How does a small helical protein hold on to a surface that offers so few polar handles? Our target is an EthD domain-containing protein from Stachybotrys, and the site is built largely of proline and phenylalanine rings, with arginine and glutamate among them. A binder has to cover the nonpolar patches closely while accommodating the charges next door. Every structure and every change in binding here is a computational prediction, not an observation.

Here is the target: MAFSSTVLYPKNKESTFDMEYYLNTHMPLVHEVWGPSGMQGWQVIKYDANVGVPFSVAAILTWKDEASYEAGRSSPRTPEIFADIPKFSNETPLFLSGAMFTSK

And here is our starting design, a minibinder of 64 residues: QPRKTLDEKLDEIVKESGSKEEALERYKKFRKENPEFDEEAANGMFAYKLGGKKDAAAVLKLLQ

In silico complex, binder last:
Amino acid sequence: MAFSSTVLYPKNKESTFDMEYYLNTHMPLVHEVWGPSGMQGWQVIKYDANVGVPFSVAAILTWKDEASYEAGRSSPRTPEIFADIPKFSNETPLFLSGAMFTSK
Amino acid sequence: QPRKTLDEKLDEIVKESGSKEEALERYKKFRKENPEFDEEAANGMFAYKLGGKKDAAAVLKLLQ
């Protein structure tokens, strides 16, 4: 069963997010590190400023299955991914994960 | 008062510790006191800060 993980970056008056770095440096690093473990793709969403949620950016990652997701998290290079976050965000992101029940 | 990020809190642990053993002890206490932070992200950030690119994987294994 396909598996999804989501990273949510908080929004408040002092939040900053460098989308150019994220798309051109961080996500290529993520692909390099987790692609071999079965991460199949990602979508990056910048939320409309007038949406009533406390997040500005999300990354939705698609994995082959839950085992692939767990293998990615266990990669010896995964620390590189999490340590890169301060290069583009001054926030502590929230992490979600779960089985993809359906997609069309 | 600006709130400190997970990154800043972990920086402080590493900078203020006098040894890697002390940093590990303080980090484990931090984890117990701050369970709201995602475990994998916190472990990875801490492991990289303590061990650098060379030793982060070894530190990560000590936390798992």

The binder's third helix lies across the target's helical residues R73, P79, F82 and I85 and reaches F95 on a strand. Its fourth helix meets the target's P76 and P79, while its N-terminal region touches P86, E91 and T92. Each round makes substitutions in the current lead, which to begin with is this design.

## Round 1: D38A/L60K

The binder's loop residue D38 rests against the target's F95, and L60, in the fourth helix, against P79. D38A/L60K is predicted to be a large step back from the current lead. The variant has no reliable pose, so we have no new contacts to read. Putting a charge beside a proline ring may be costly, but so may trimming the loop residue.

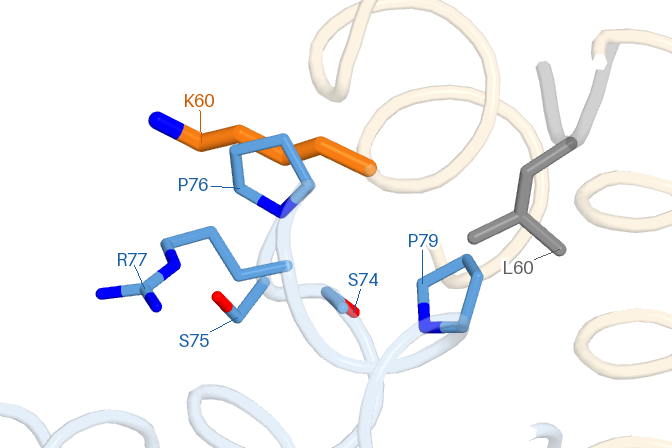
L60K near the target's P76, R77 and P79, with the variant laid onto the earlier design's pose; in close-ups the old side chain is gray, the new one orange and target residues blue. Only one of the repeated predictions is pictured each time, with dashes for its possible hydrogen bonds; some don't hold up in repeat predictions, and the text doesn't count them.

## Round 2: D38S/E40K

Now we pair position 38, beside F95, with the third helix's E40, which forms a salt bridge to the target's R73. D38S/E40K is expected to lower affinity sharply. S38 still touches F95, but K40 sets a positive charge next to R73, and the binder's A41 loses the target's F82. Turning attraction into repulsion is the likeliest cause, though the serine could contribute.

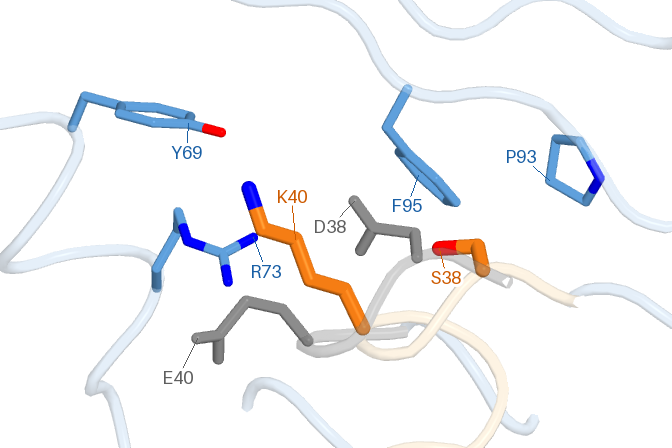
D38S/E40K, with the target's Y69, R73, P93 and F95.

## Round 3: A41I/M45I

Both positions are on the third helix, where A41 touches the target's F82 and F95, and M45 touches F82 and I85. Predicted binding by A41I/M45I trails that of the current lead. I41 adds the target's T92 and P93, but I45 gives up I85, and the binder's L6 loses a backbone hydrogen bond to T92. Isoleucine branches close to the backbone and may be too rigid at one position or both.

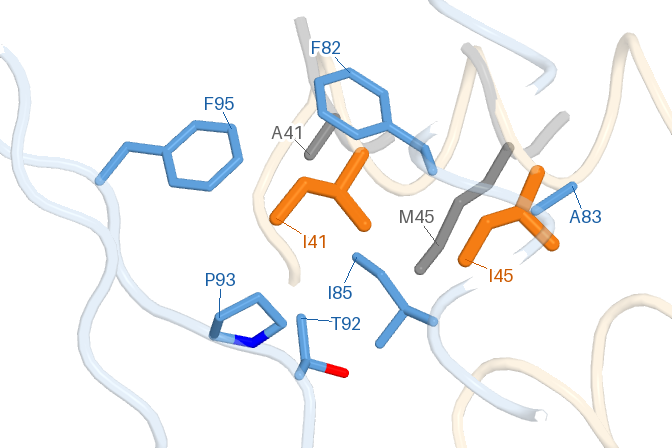
A41I/M45I, with the target's F82, A83, I85, T92, P93 and F95.

## Round 4: A57L

In the fourth helix, A57 sets its methyl group against the target's loop residue P76. A57L brings a large loss in computed affinity. The model cannot place this variant with confidence. Leucine suits proline chemically, so I suspect size: where alanine already makes contact, a longer side chain may push the helix away.

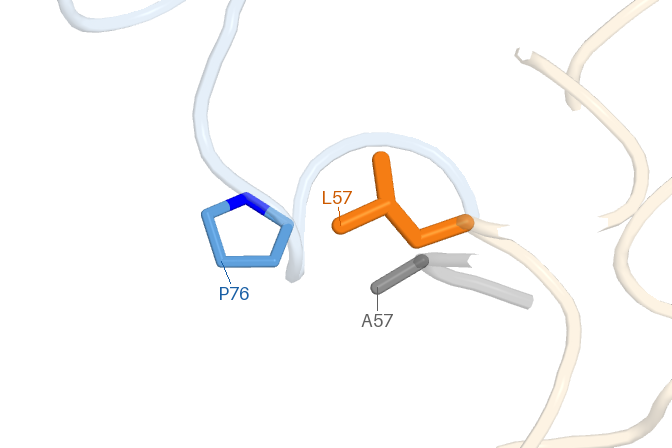
A57L beside the target's P76.

## Round 5: F37R/E40A

The binder's loop residue F37 leans on the target's T92, and E40 pairs with R73. With F37R/E40A, the prediction falls far below the current lead, and no dependable binding mode emerges. Alanine cannot make the salt bridge, and arginine replaces a nonpolar ring with a charge near an already basic edge of the site. Either could be responsible.

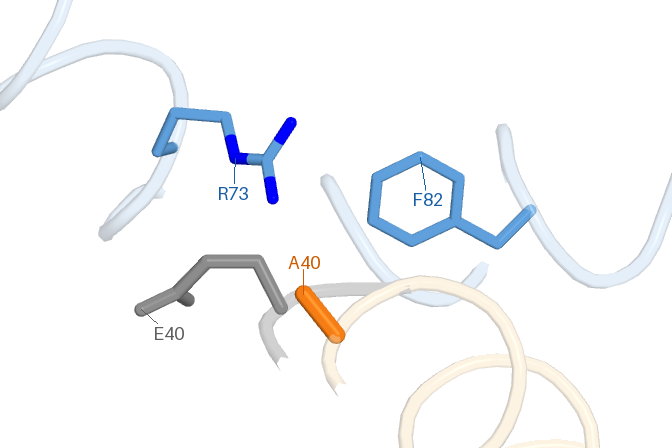
E40A, with the target's R73 and F82.

## Round 6: K53V

K53 sits in a binder loop and only grazes the target's E80. K53V is expected to weaken binding greatly, and it leaves the pose uncertain. So faint a contact does not explain the result. Perhaps the lysine attracts E80 from a distance, or a branched valine disturbs the loop leading into the fourth helix.

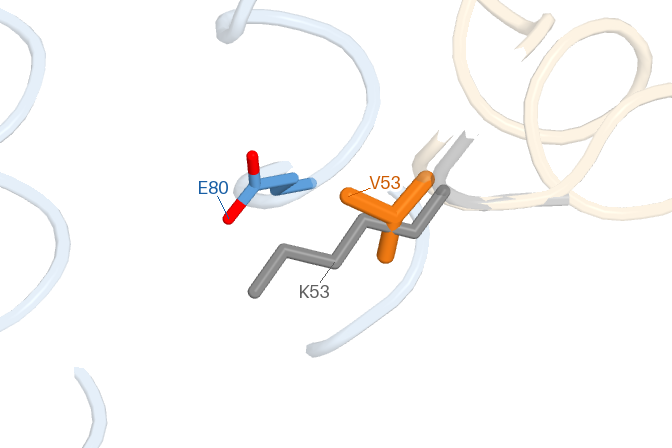
K53V near the target's E80.

## Round 7: R3E/A56M

The binder's R3, near its N-terminus, has no lasting contact with the target, whereas A56 in the fourth helix sits against P79. Modelled binding by R3E/A56M lags far behind the current lead. We get no trustworthy placement. Methionine may crowd P79, much as leucine may have crowded P76, although the charge reversal could also matter.

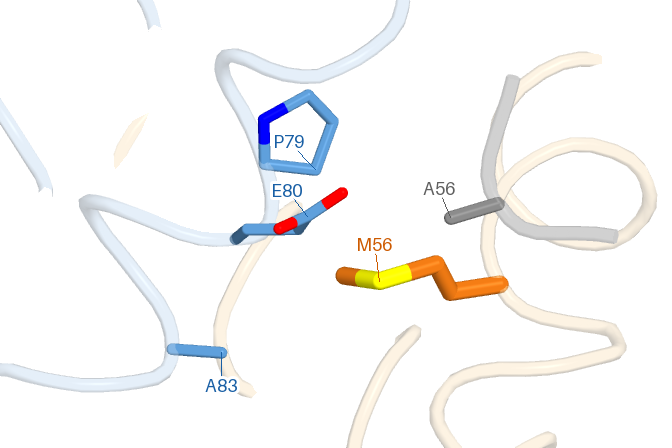
A56M, with the target's P79, E80 and A83.

## Round 8: D7K/A41S

D7, in the first helix, touches the target's P86, and A41 lies against F82 and F95. For D7K/A41S, the model predicts a loss in affinity. Both new residues keep those partners, but the binder's T5 and L6 let go of the target's E91 and T92. A hydroxyl between aromatic rings is plausibly a poor fit, since it sheds water for little return, but we cannot separate its effect from the lysine's.

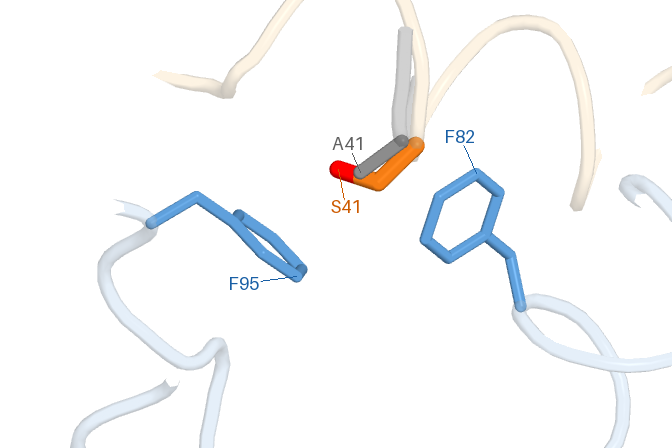
A41S beside the target's F82 and F95.

## Round 9: A41D/L60N

We stay with A41, against the target's F82 and F95, and add L60, against P79. A41D/L60N is predicted to be a major regression from the current lead. No convincing complex forms in the model. Both substitutions bring polar groups to nonpolar contacts, and burying a carboxylate between phenylalanines would be especially expensive.

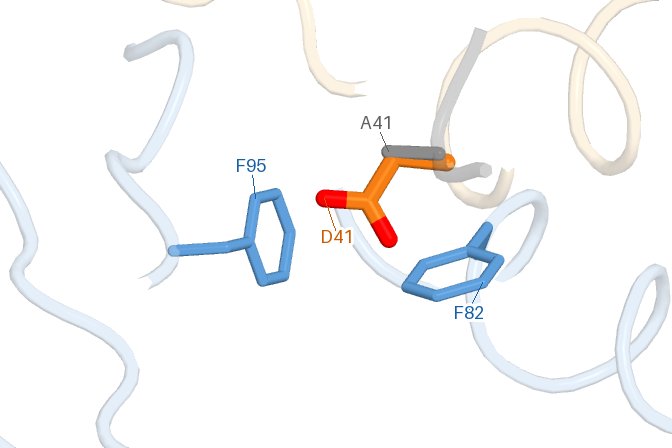
A41D beside the target's F82 and F95, with the variant laid onto the earlier design's pose.

## Round 10: M45Q

Here M45, which lies on the target's F82 and I85, changes alone. M45Q is expected to lower affinity. Q45 stays on F82 and even hydrogen-bonds to its backbone, but the I85 contact goes, as do those of the binder's T5 and L6. The new bond apparently does not repay the loss of methionine's nonpolar surface.

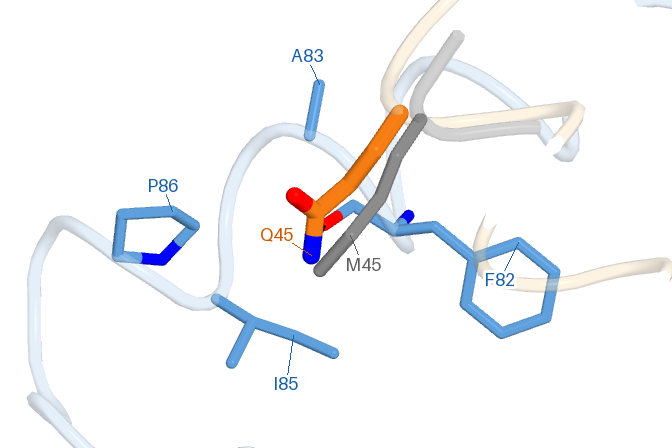
M45Q, with the target's F82, A83, I85 and P86.

## Round 11: M45F

We take the same methionine, on the target's F82 and I85, and give it a ring. Predicted binding by M45F falls well short of the current lead, with no well-defined pose. Nonpolar character alone seems insufficient here. A broad, rigid ring probably cannot follow the contour that a slender methionine can.

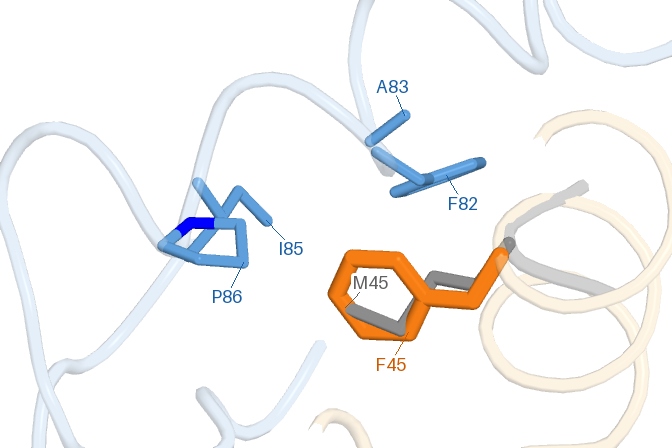
M45F, with the target's F82, A83, I85 and P86.

## Round 12: A57E

Back on the fourth helix, A57 is the binder's contact with the target's P76. A57E shows a steep drop in computed affinity. E57 still touches P76 but gains no salt bridge, and the binder's M45 slips off the target's I85. Since leucine also fared badly, the simplest inference is that this position has little room for a longer side chain, charged or not.

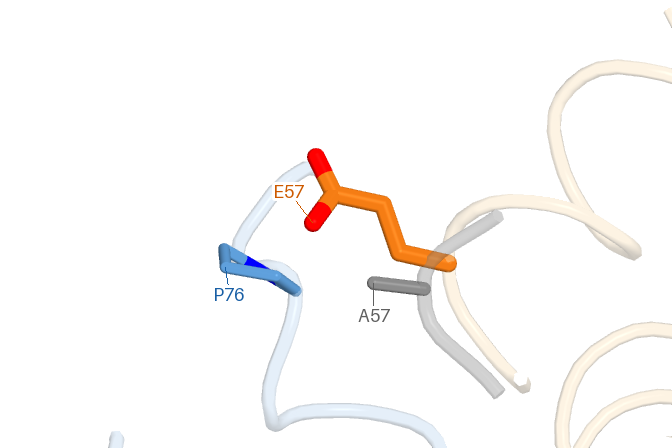
A57E beside the target's P76.

## Round 13: D38N/A41M

The binder's D38 touches the target's F95, and A41 touches both F95 and F82. D38N/A41M is predicted to improve on the current lead, so we carry both substitutions forward. N38 keeps F95, M41 extends to T92 and P93 while holding both phenylalanines, and M45 picks up P86. The gain comes even though the binder's T5 and L6 lose their contacts and its K53 approaches the like-charged R77.

Methionine may fill space that alanine left empty, and a neutral amide may suit F95 better than a carboxylate. Neither is tested alone. Notice that I41 reached the same partners in round 3, so naming the contacts does not tell us how well they fit.

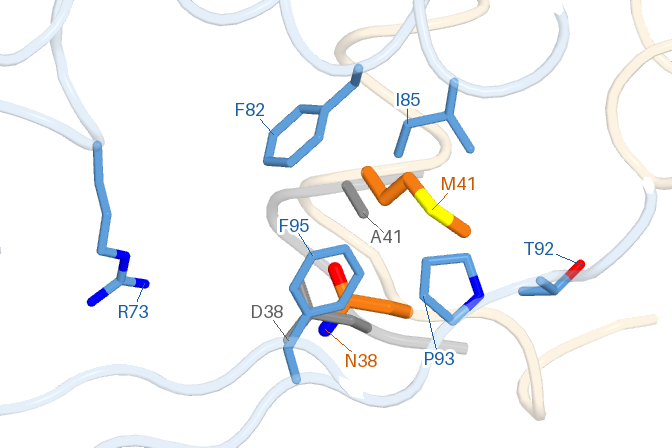
D38N/A41M, with the target's R73, F82, I85, T92, P93 and F95.

## Round 14: G44Y/M45I

In the current lead's third helix, G44 just brushes the target's P79 and F82, while M45 rests on F82 and P86. G44Y/M45I is expected to reduce affinity substantially. Y44 covers T78, P79 and F82, but I45 leaves F82, touching A83 and P86. The binder's N38 also loses F95, and L60 loses P79. The tyrosine may wedge the interface out of position, though isoleucine at 45 is a suspect from round 3 as well.

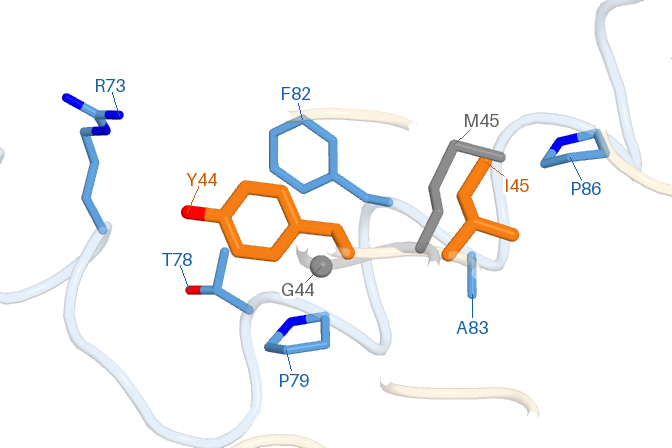
G44Y/M45I, with the target's R73, T78, P79, F82, A83 and P86.

## Round 15: M45R

Again we start from M45 on the target's F82 and P86. Modelled binding by M45R is much weaker than that of the current lead. R45 keeps both, adds A83 and hydrogen-bonds to the backbone of F82, but the binder's M41 loses T92 and P93. As with glutamine, a backbone bond seems poor compensation for a polar group on this patch, and the bulkier arginine may also displace its neighbour.

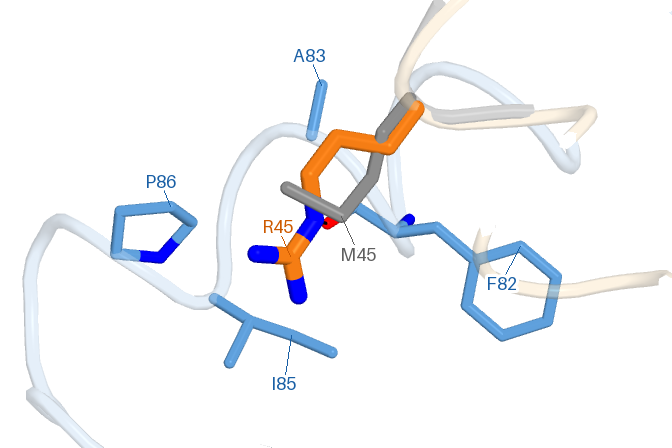
M45R, with the target's F82, A83, I85 and P86.

## Round 16: G44N

With no side chain, the binder's G44 makes only glancing contact with the target's P79 and F82. G44N brings a predicted gain in affinity and becomes the current lead. N44 settles against both residues, and the binder's M41 gains I85, although L60 loses P79. No hydrogen bond to the target appears, so the benefit probably comes from filling a small gap, and perhaps from removing a flexible glycine from the helix.

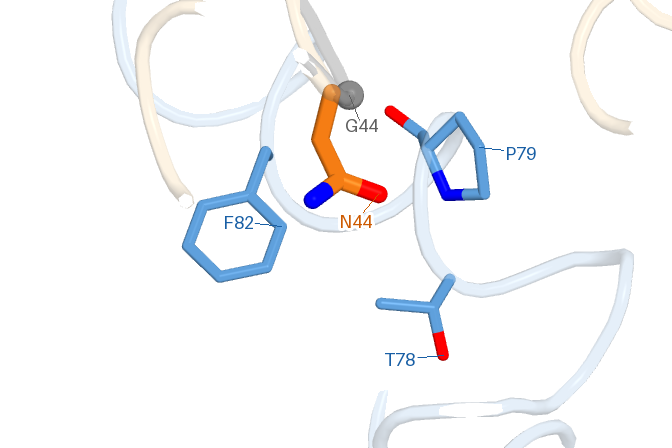
G44N, with the target's T78, P79 and F82.

## The resulting design

The best design overall is D38N/A41M/G44N. It is predicted to bind far better than the starting design, and its interface is modelled with confidence.

Here is its sequence: QPRKTLDEKLDEIVKESGSKEEALERYKKFRKENPEFNEEMANNMFAYKLGGKKDAAAVLKLLQ

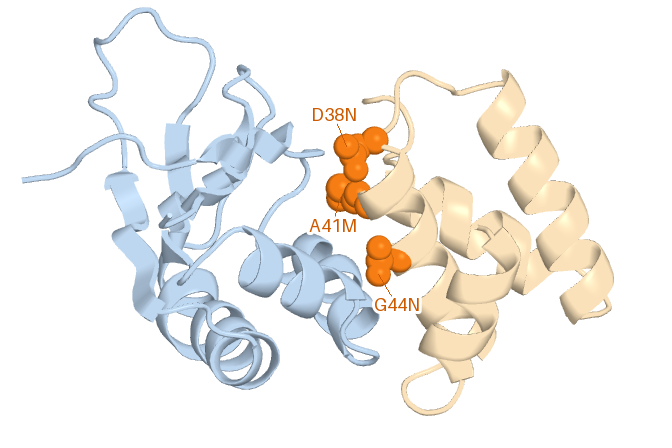
The whole final complex, with the target pale blue, the binder pale orange and the side chains that differ from the start as orange spheres.

So what does this target want? The predictions favor a third helix that fits closely around the target's F82. They favor flexible, nonpolar methionine at binder position 41, spanning the target's F82, I85, T92, P93 and F95, together with a neutral N38 beside F95. They favor methionine at 45 too, on F82 and P86, and a modest side chain such as asparagine at 44, against P79 and F82.

Around that core, they favor keeping the binder's acidic E40 opposite the target's R73, and small alanines at 56 and 57 against P79 and P76. K53 is worth retaining, for reasons that remain unclear. The binder's Y48 covers P79, E80 and A83, but is never varied.

The predictions argue most directly against polar or aromatic replacements at 45 and longer side chains at 57. From paired substitutions, they also caution against polar groups at 41 or 60, bulk at 44 or 56, isoleucine at 45 and a positive charge facing R73. On this surface, they favor a snug fit over an extra hydrogen bond.